# Designing a minibinder for bacteriophage Gp15 protein

Target, bacteriophage Gp15 protein: MLNVLLEDMPEEYEGYRIDPDFRTGILISMCLSDPELNELEQRLVAVNLLFTDKIPPPEQAMSGISWFMNANNHDNYDGVKQSEVILMDYGVDQWRIYAAFMAQYHIDLNKVNMHWFIFRGLLDNLSECSFTDVMQLRQKKIPSYLSAKEKEEFKRKQKIFQLGKTGKVKEDDFTESEKARIAEFLKYANIKK

Starting binder: MDKEKQEKLRKIQIEVLKNPEEVPEEDIETLKELAEEYKDDEELSYLISILLRYIEKKKKKKR

Computed backbone of the complex, before any changes:
């Protein structure tokens, strides 16, 4: 855990060089949810996106992906993941995010290099804007105080902006070597009880 | 794998993930050459096969 006000942003994970650019984080996020890739493929691609020199052993590499994607943020640690609804997508929301950074920070994301942790900190702390409104709409339960007419309008807006549920990636046939690799990554993926 | 080839693969990988429908044939050929050169490296060969299949799927979807 680093204090972002006191320390330089990390360029390594446990001695392994990384590419900490915010675009790396975006690509990993999109990769880990891409239905054209199965779980093993997503993880192998993500690890090779993050680590630029030597690749750590599989367990350590997956810890590095987790650490990097969390972006030094502890706010999602209330212990239970509420993953019933996908709240944002870097492709679908690209213009809302781009416009928000330009309007609120005067940052042209097309013209800067920025550490992923800094990008995530800025993204997670955007003031009210079209992007935050859409995220709220996706997760909000319909308020009980609304009239039937207002509830129907609320539902229609949600339907327009919904991203769907967490999808399953269709798995291809695997060789025995690939099956062993899947088992190793799944063991490490911290499916702990 | 030497550092020059490692960097080359990384750049191609990034471009494949950013814009798979527009990957130049030159980069596809480079991936195939690396896959053959390092065919005994199971992890590297698998990564490259993932990238090549990803390109093919994305180009089909565009058609």
């Amino acid at each position: 855990m680093l204090n972002v006000l006191l320390e330089d942003m990390p360029e390594e994970y446990e001695g392994y060089r990384i590419d900490p650019d915010f675009r790396t984080g975006i690509l990993i996020s999109m990769c880990l949810s891409d239905p054209e890739l199965n779980e093993l493929e997503q993880r192998l691609v993500a690890v090779n996106l993050l680590f630029t020199d030597k690749i750590p052993p599989p367990e350590q590499a997956m810890s590095g992906i987790s650490w990097f994607m969390n972006a030094n943020n502890h706010d999602n640690y209330d212990g239970v993941k509420q993953s019933e609804v996908i709240l944002m997508d870097y492709g679908v929301d690209q213009w809302r995010i781009y416009a928000a950074f330009m309007a609120q920070y005067h940052i042209d994301l097309n013209k800067v290099n920025m550490h992923w942790f800094i990008f995530r900190g800025l993204l997670d702390n955007l003031s009210e804007c079209s992007f935050t409104d859409v995220m709220q709409l996706r997760q909000k339960k319909i308020p009980s105080y609304l009239s039937a007419k207002e509830k129907e309008e609320f539902k229609r807006k949600q339907k327009i902006f919904q991203l769907g549920k967490t999808g399953k990636v269709k798995e291809d046939d695997f060789t025995e070597s690939e099956k062993a690799r899947i088992a190793e990554f799944l063991k490490y993926a911290n499916i702990k009880k | 794998m030497d550092k020059e080839k490692q960097e080359k693969l990384r750049k191609i990988q990034i471009e494949v993930l950013k814009n798979p429908e527009e990957v130049p044939e030159e980069d596809i050929e480079t991936l195939k050459e690396l896959a053959e050169e390092y065919k005994d490296d199971e992890e590297l060969s698998y990564l490259i096969s993932i990238l090549l299949r990803y390109i093919e799927k994305k180009k089909k979807k565009k058609r």

All structures and binding outcomes here are computed predictions, not measurements.

## K18F and E42R

The binder's Lys18 (helix 1) rests against target Leu27, and its Glu42 (helix 3) grazes target Arg181. Might K18F with E42R make a weaker predicted binder?

Yes, far weaker. No reliable pose emerges, so the cause is unclear, though Arg42 may repel target Arg181.

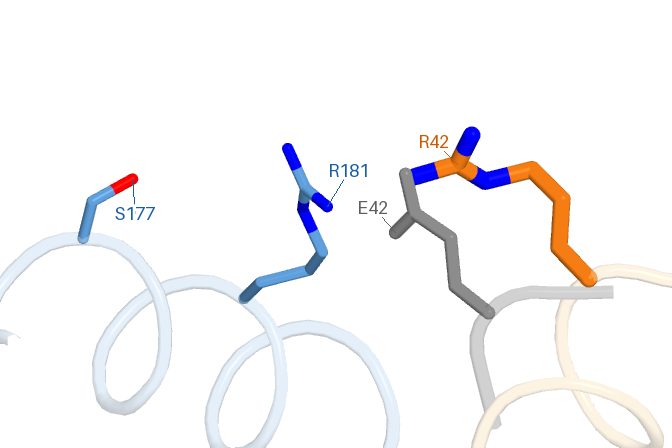
E42R near target Ser177 and Arg181, with the old side chain gray, the new one orange and target residues blue. Each close-up shows one of several predicted models, with close polar atoms joined by dashes; the text follows the consensus of the predictions, so the two can differ.

## L47S and I50K

In binder helix 3, Leu47 packs against target Val45 and Asn48, and Ile50 against Glu41 and Leu44. True or false: L47S with I50K loosens predicted binding?

True, greatly, and the model cannot place the binder with confidence. Polar side chains probably suit this largely hydrophobic target helix poorly.

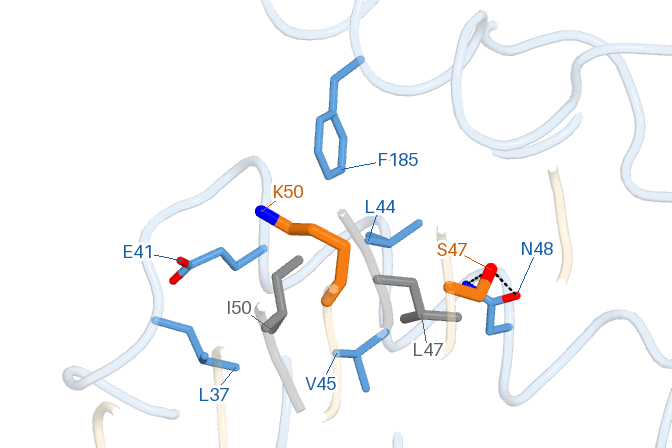
L47S and I50K beside target Glu41, Leu44, Val45 and Asn48.

## Q6R and Q13G

In binder helix 1, Gln6 hydrogen-bonds to target Asp53's backbone, while Gln13 bonds to Val45's backbone and lies against Asn48 and Leu49. With Q6R and Q13G, would predicted binding strengthen?

No, it would weaken. Arg6 keeps its bond, but Gly13 makes no lasting contact, and binder Arg10 loses its bond to target Asn48. Removing the Gln13 side chain is the likelier cause.

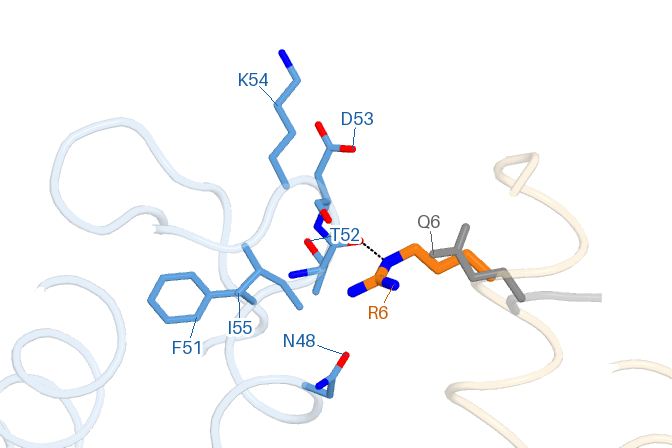
Q6R near target Thr52 and Asp53.

## Q6H, R10Y, Y46S and Y54F

Binder Gln6 bonds to target Asp53. Arg10 (helix 1) salt-bridges target Asp19, touches Thr52 and bonds to the Asn48 and Leu49 backbone. In helix 3, Tyr46 covers target Leu40, Leu44 and Glu178, while Tyr54 hydrogen-bonds to Asp34 and packs against Glu36 and Leu37. Would predicted binding suffer from these four substitutions?

Yes, severely. His6 and Ser46 only brush the target, and Phe54 packs without hydrogen bonding. Tyr10 bonds to target Asp19 and Leu49 but lacks the charge for a salt bridge. Any of these losses could contribute.

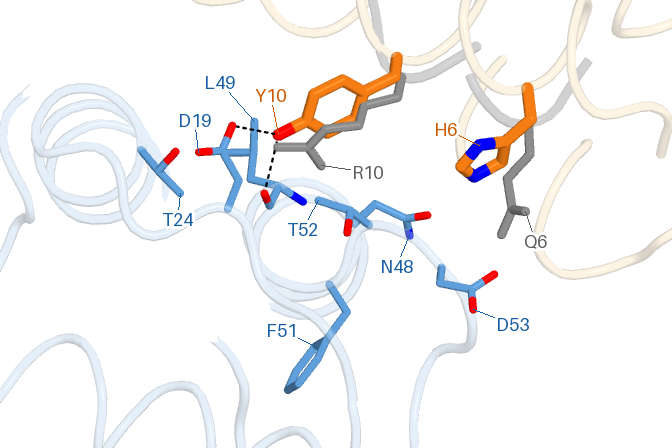
R10Y and Q6H near target Asp19, Leu49 and Asp53.

## L17M and K57R

Binder Leu17 (helix 1) sits against target Val45 and Leu49, and Lys57 (helix 3) just reaches Glu36. Will the target be bound less tightly in the model after L17M and K57R?

No, more tightly, and both enter the current lead. Met17 preserves the packing, while Arg57 bonds to target Glu36's backbone and salt-bridges Glu41. Arginine's broad, charged tip plausibly suits this acidic patch, though neither substitution is tested alone.

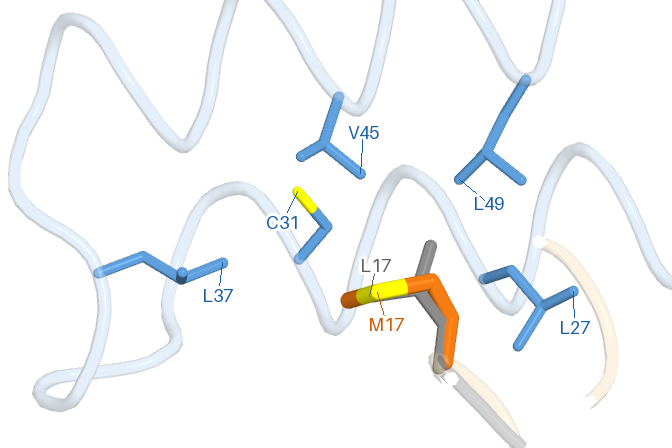
L17M among target Cys31, Val45 and Leu49.

## A35L, Y46M, S49M and R63Q

Binder Tyr46 now lies against target Leu40 and Leu44, while Ala35 (helix 2), Ser49 (helix 3) and the terminal Arg63 make no lasting target contact. Do these four substitutions improve, impair or maintain predicted binding?

They likely improve it, and all join the current lead. Met46 touches only target Leu44, the others remain off the interface, and binder Arg10 leaves target Thr52. The contacts do not explain the gain.

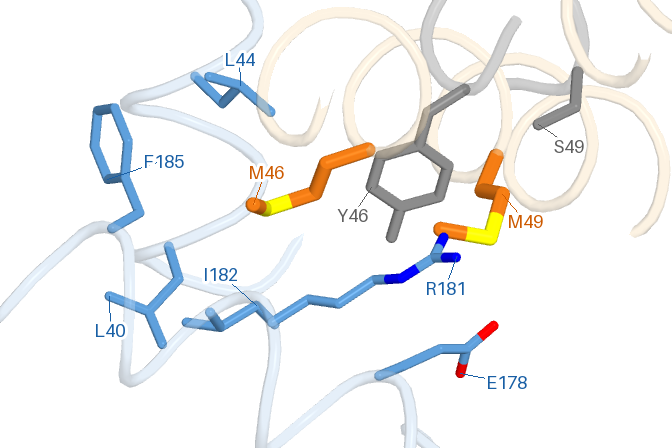
Y46M and S49M near target Leu40, Leu44 and Glu178.

## Q6R and V16A

In binder helix 1, Gln6 now only skims target Asp53, and Val16 has no stable target contact. Might Q6R with V16A make a weaker predicted binder?

Yes, a weaker one. Arg6 grazes target Thr52 and Asp53, and Ala16 stays clear, leaving no obvious cause at the interface.

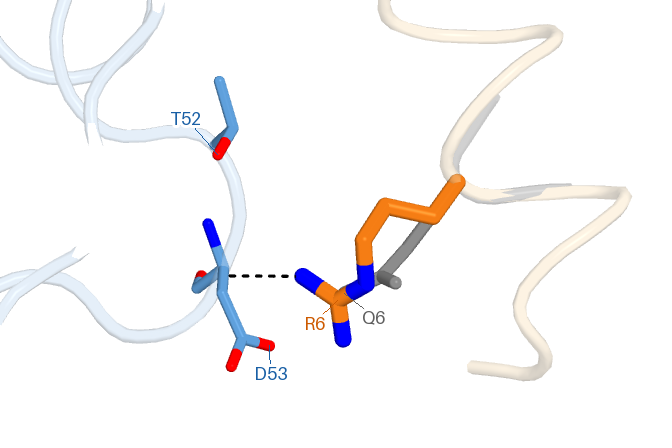
Q6R beside target Thr52 and Asp53.

## R10K, K18Q, K39V and M49N

Binder Arg10 holds target Asp19 and the Asn48 and Leu49 backbone, and Lys18 brushes Leu27. The binder's Lys39, in a loop, and Met49 sit off the interface. True or false: this variant is predicted to bind less tightly than the current lead?

True, much less tightly. Lys10 keeps the backbone bonds and packs against target Leu49 but loses Asp19, while the other positions gain nothing. Arginine may be needed to span both sites, although this trial does not isolate it.

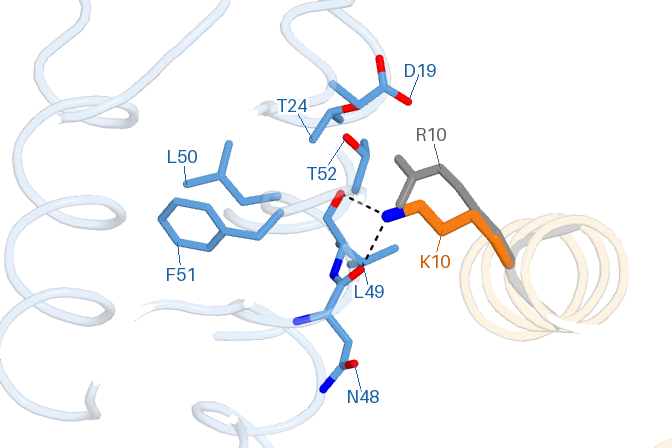
R10K near target Asp19, Asn48 and Leu49.

## I50F, Y54H, K58V and K61W

Along binder helix 3, Ile50 meets target Glu41 and Leu44, and Tyr54 meets Asp34, Glu36 and Leu37. Lys58 and Lys61 salt-bridge target Asp34 and Glu36, respectively. Would these four substitutions strengthen predicted binding?

No, it would weaken sharply, with no dependable pose. Removing positive charges beside an acidic loop could be costly, as could crowding at position 50.

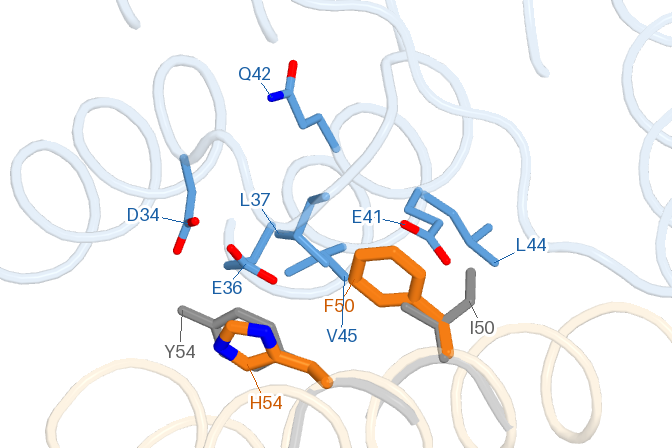
I50F and Y54H overlaid on the current lead's pose, near target Asp34, Leu37, Glu41 and Leu44.

## Q13G and I14K

Binder Gln13 engages target Val45, Asn48 and Leu49, while neighboring Ile14 lightly touches Leu27 and Leu49. Would predicted binding suffer from Q13G and I14K?

Yes, it would. Lys14 gains a salt bridge to target Asp19 and binder Arg10 regains Thr52, but Gly13 loses its contacts and binder Arg57 its bridge to Glu41. Glycine, which also destabilizes helices, is again a suspect.

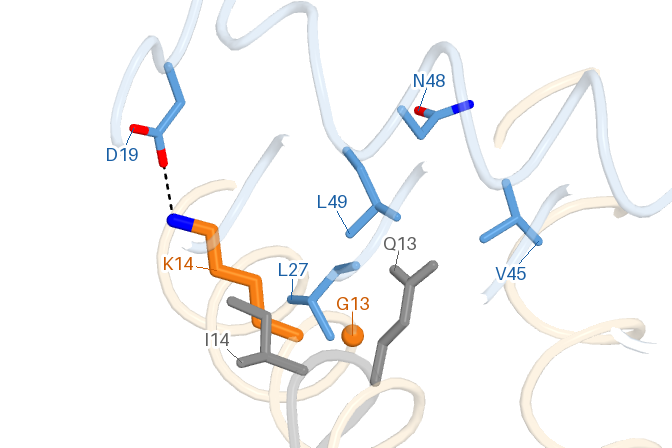
Q13G and I14K near target Asp19, Val45, Asn48 and Leu49.

## K3P and Q6R

Early in binder helix 1, Lys3 makes no lasting target contact and Gln6 skims target Asp53. Will modelled binding be looser after K3P and Q6R?

No, about equally tight, so the current lead stays. Pro3 remains off the interface, and Arg6 bonds to target Asp53's backbone. Arg6 seems tolerable, which points toward its partner substitutions in the earlier declines.

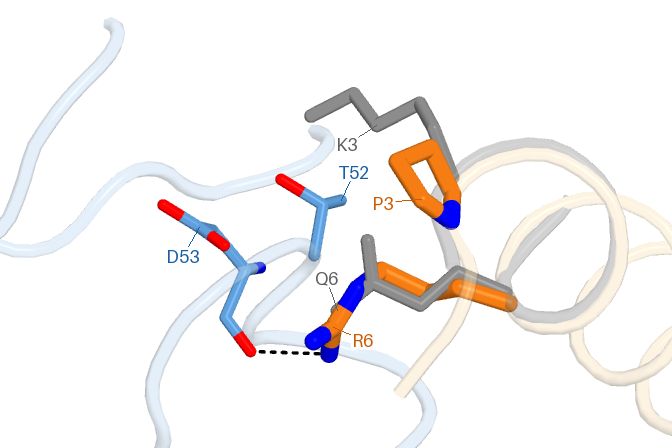
Q6R and K3P, with target Thr52 and Asp53.

## E43K, L47E, I50Y and R57A

In binder helix 3, Glu43 is off the interface, Leu47 and Ile50 pack against the target helix around Leu44 and Val45, and Arg57 links target Glu36 and Glu41. Do these four substitutions improve, impair or maintain predicted binding?

They likely impair it badly, and no trustworthy pose appears. Burying a charge at 47, enlarging 50 and removing the salt bridge at 57 are all plausible causes.

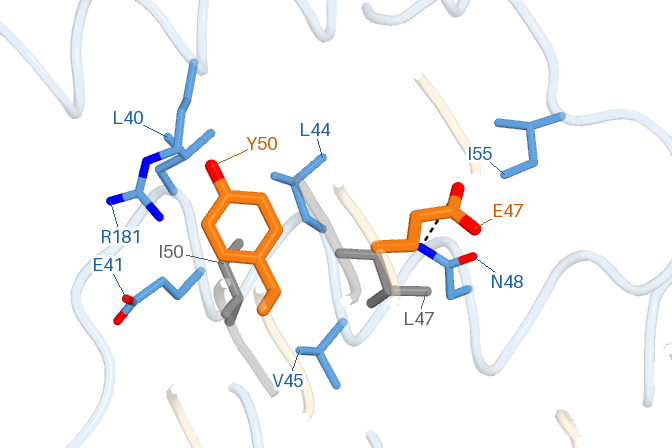
I50Y and L47E near target Glu41, Leu44, Val45 and Asn48.

## M49E and I50Y

Binder Met49 has no stable target contact, while Ile50 nestles against target Glu41 and Leu44. Might M49E with I50Y make a weaker predicted binder?

Yes, far weaker, and the pose is uncertain. Lysine, phenylalanine and tyrosine at 50 all accompany large declines, suggesting a need for a compact hydrophobic residue, though none is tried alone.

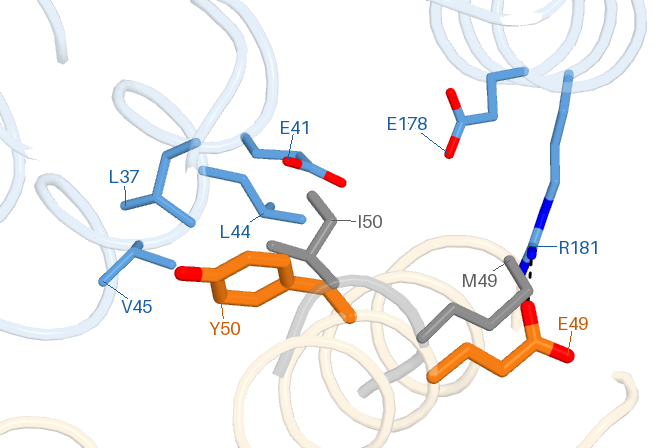
I50Y and M49E near target Glu41, Leu44 and Glu178.

## M17L and R53K

Binder Met17 now packs against target Cys31, Val45 and Leu49, and Arg53 (helix 3) grazes Glu178. True or false: M17L with R53K loosens predicted binding?

False; it is roughly equal, and the current lead stays. Leu17 keeps target Val45 and Leu49 but loses Cys31, Lys53 makes no lasting contact, and binder Ile14 settles against target Leu27. Either hydrophobic residue seems adequate at 17, hinting that K57R drove the gain seen with L17M.

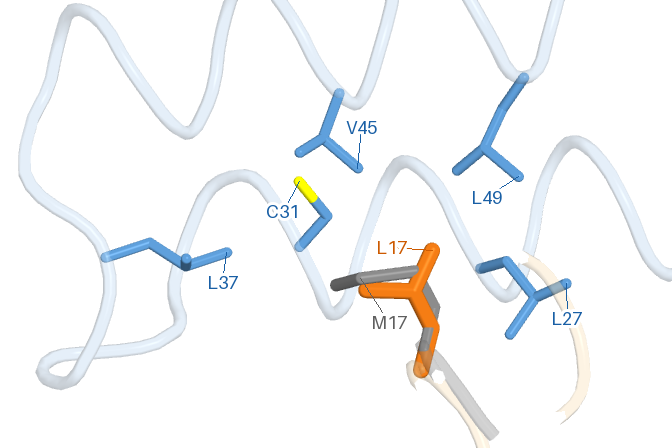
M17L among target Leu27, Cys31, Val45 and Leu49.

## Q13M, E42D, R53M and Y54M

Binder Gln13 and Tyr54 hydrogen-bond to target Val45 and Asp34, respectively. Binder Arg53 skims target Glu178, and Glu42 is now off the interface. Would these four substitutions strengthen predicted binding?

No, it would weaken, and the pose shifts. Met13 still packs against target Asn48 and Leu49, Met53 reaches Phe185, Met54 keeps only Leu37, and Asp42 stays clear. Both hydrogen bonds vanish, as do the salt bridges of binder Arg57 and Lys58. Hydrophobic packing apparently cannot replace these polar links.

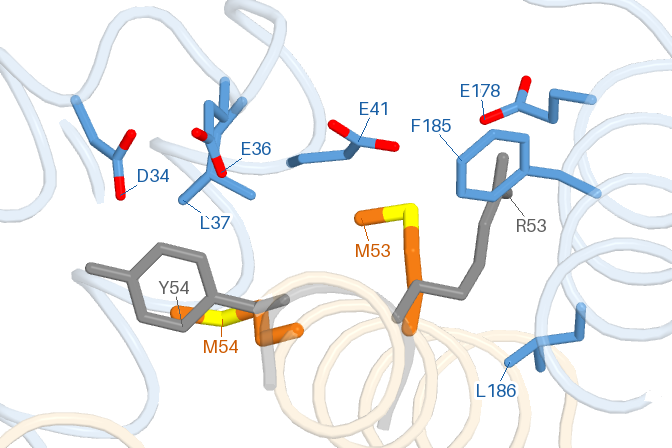
R53M and Y54M near target Asp34, Leu37 and Phe185.

## What this target wants from a binder

The best design carries L17M, A35L, Y46M, S49M, K57R and R63Q, and is predicted to bind more tightly than the starting binder.

Final binder: MDKEKQEKLRKIQIEVMKNPEEVPEEDIETLKELLEEYKDDEELSMLIMILLRYIERKKKKKQ

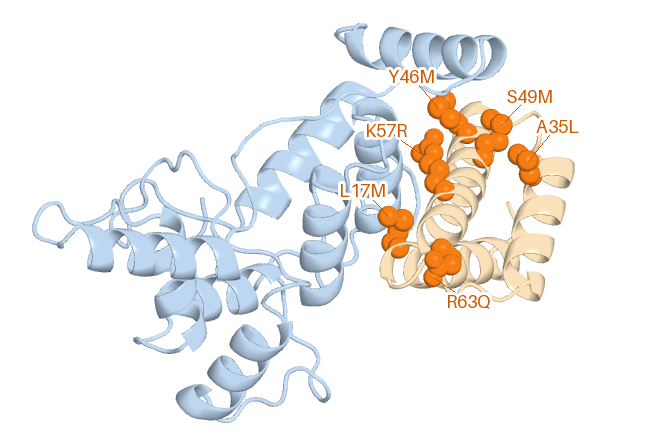
The final complex, with the target pale blue, the binder pale orange and side chains changed from the start as orange spheres.

The predictions favor a hydrophobic center on the binder: methionine or leucine at 17, Met46, Leu47 and Ile50, together covering target Leu44, Val45 and Leu49. In helix 1, they favor Arg10 to join target Asp19 to the Asn48 and Leu49 backbone, and Gln13 to bond to Val45's backbone. In helix 3, they favor Tyr54 for packing and hydrogen bonding, with positively charged Arg57, Lys58 and Lys61 facing target Asp34, Glu36 and Glu41.

They argue against replacing binder Arg10, Gln13 or Tyr54, placing polar residues at 47, placing charged or aromatic ones at 50, and removing the positive charges late in helix 3. Because every trial combines substitutions, these preferences remain inferences.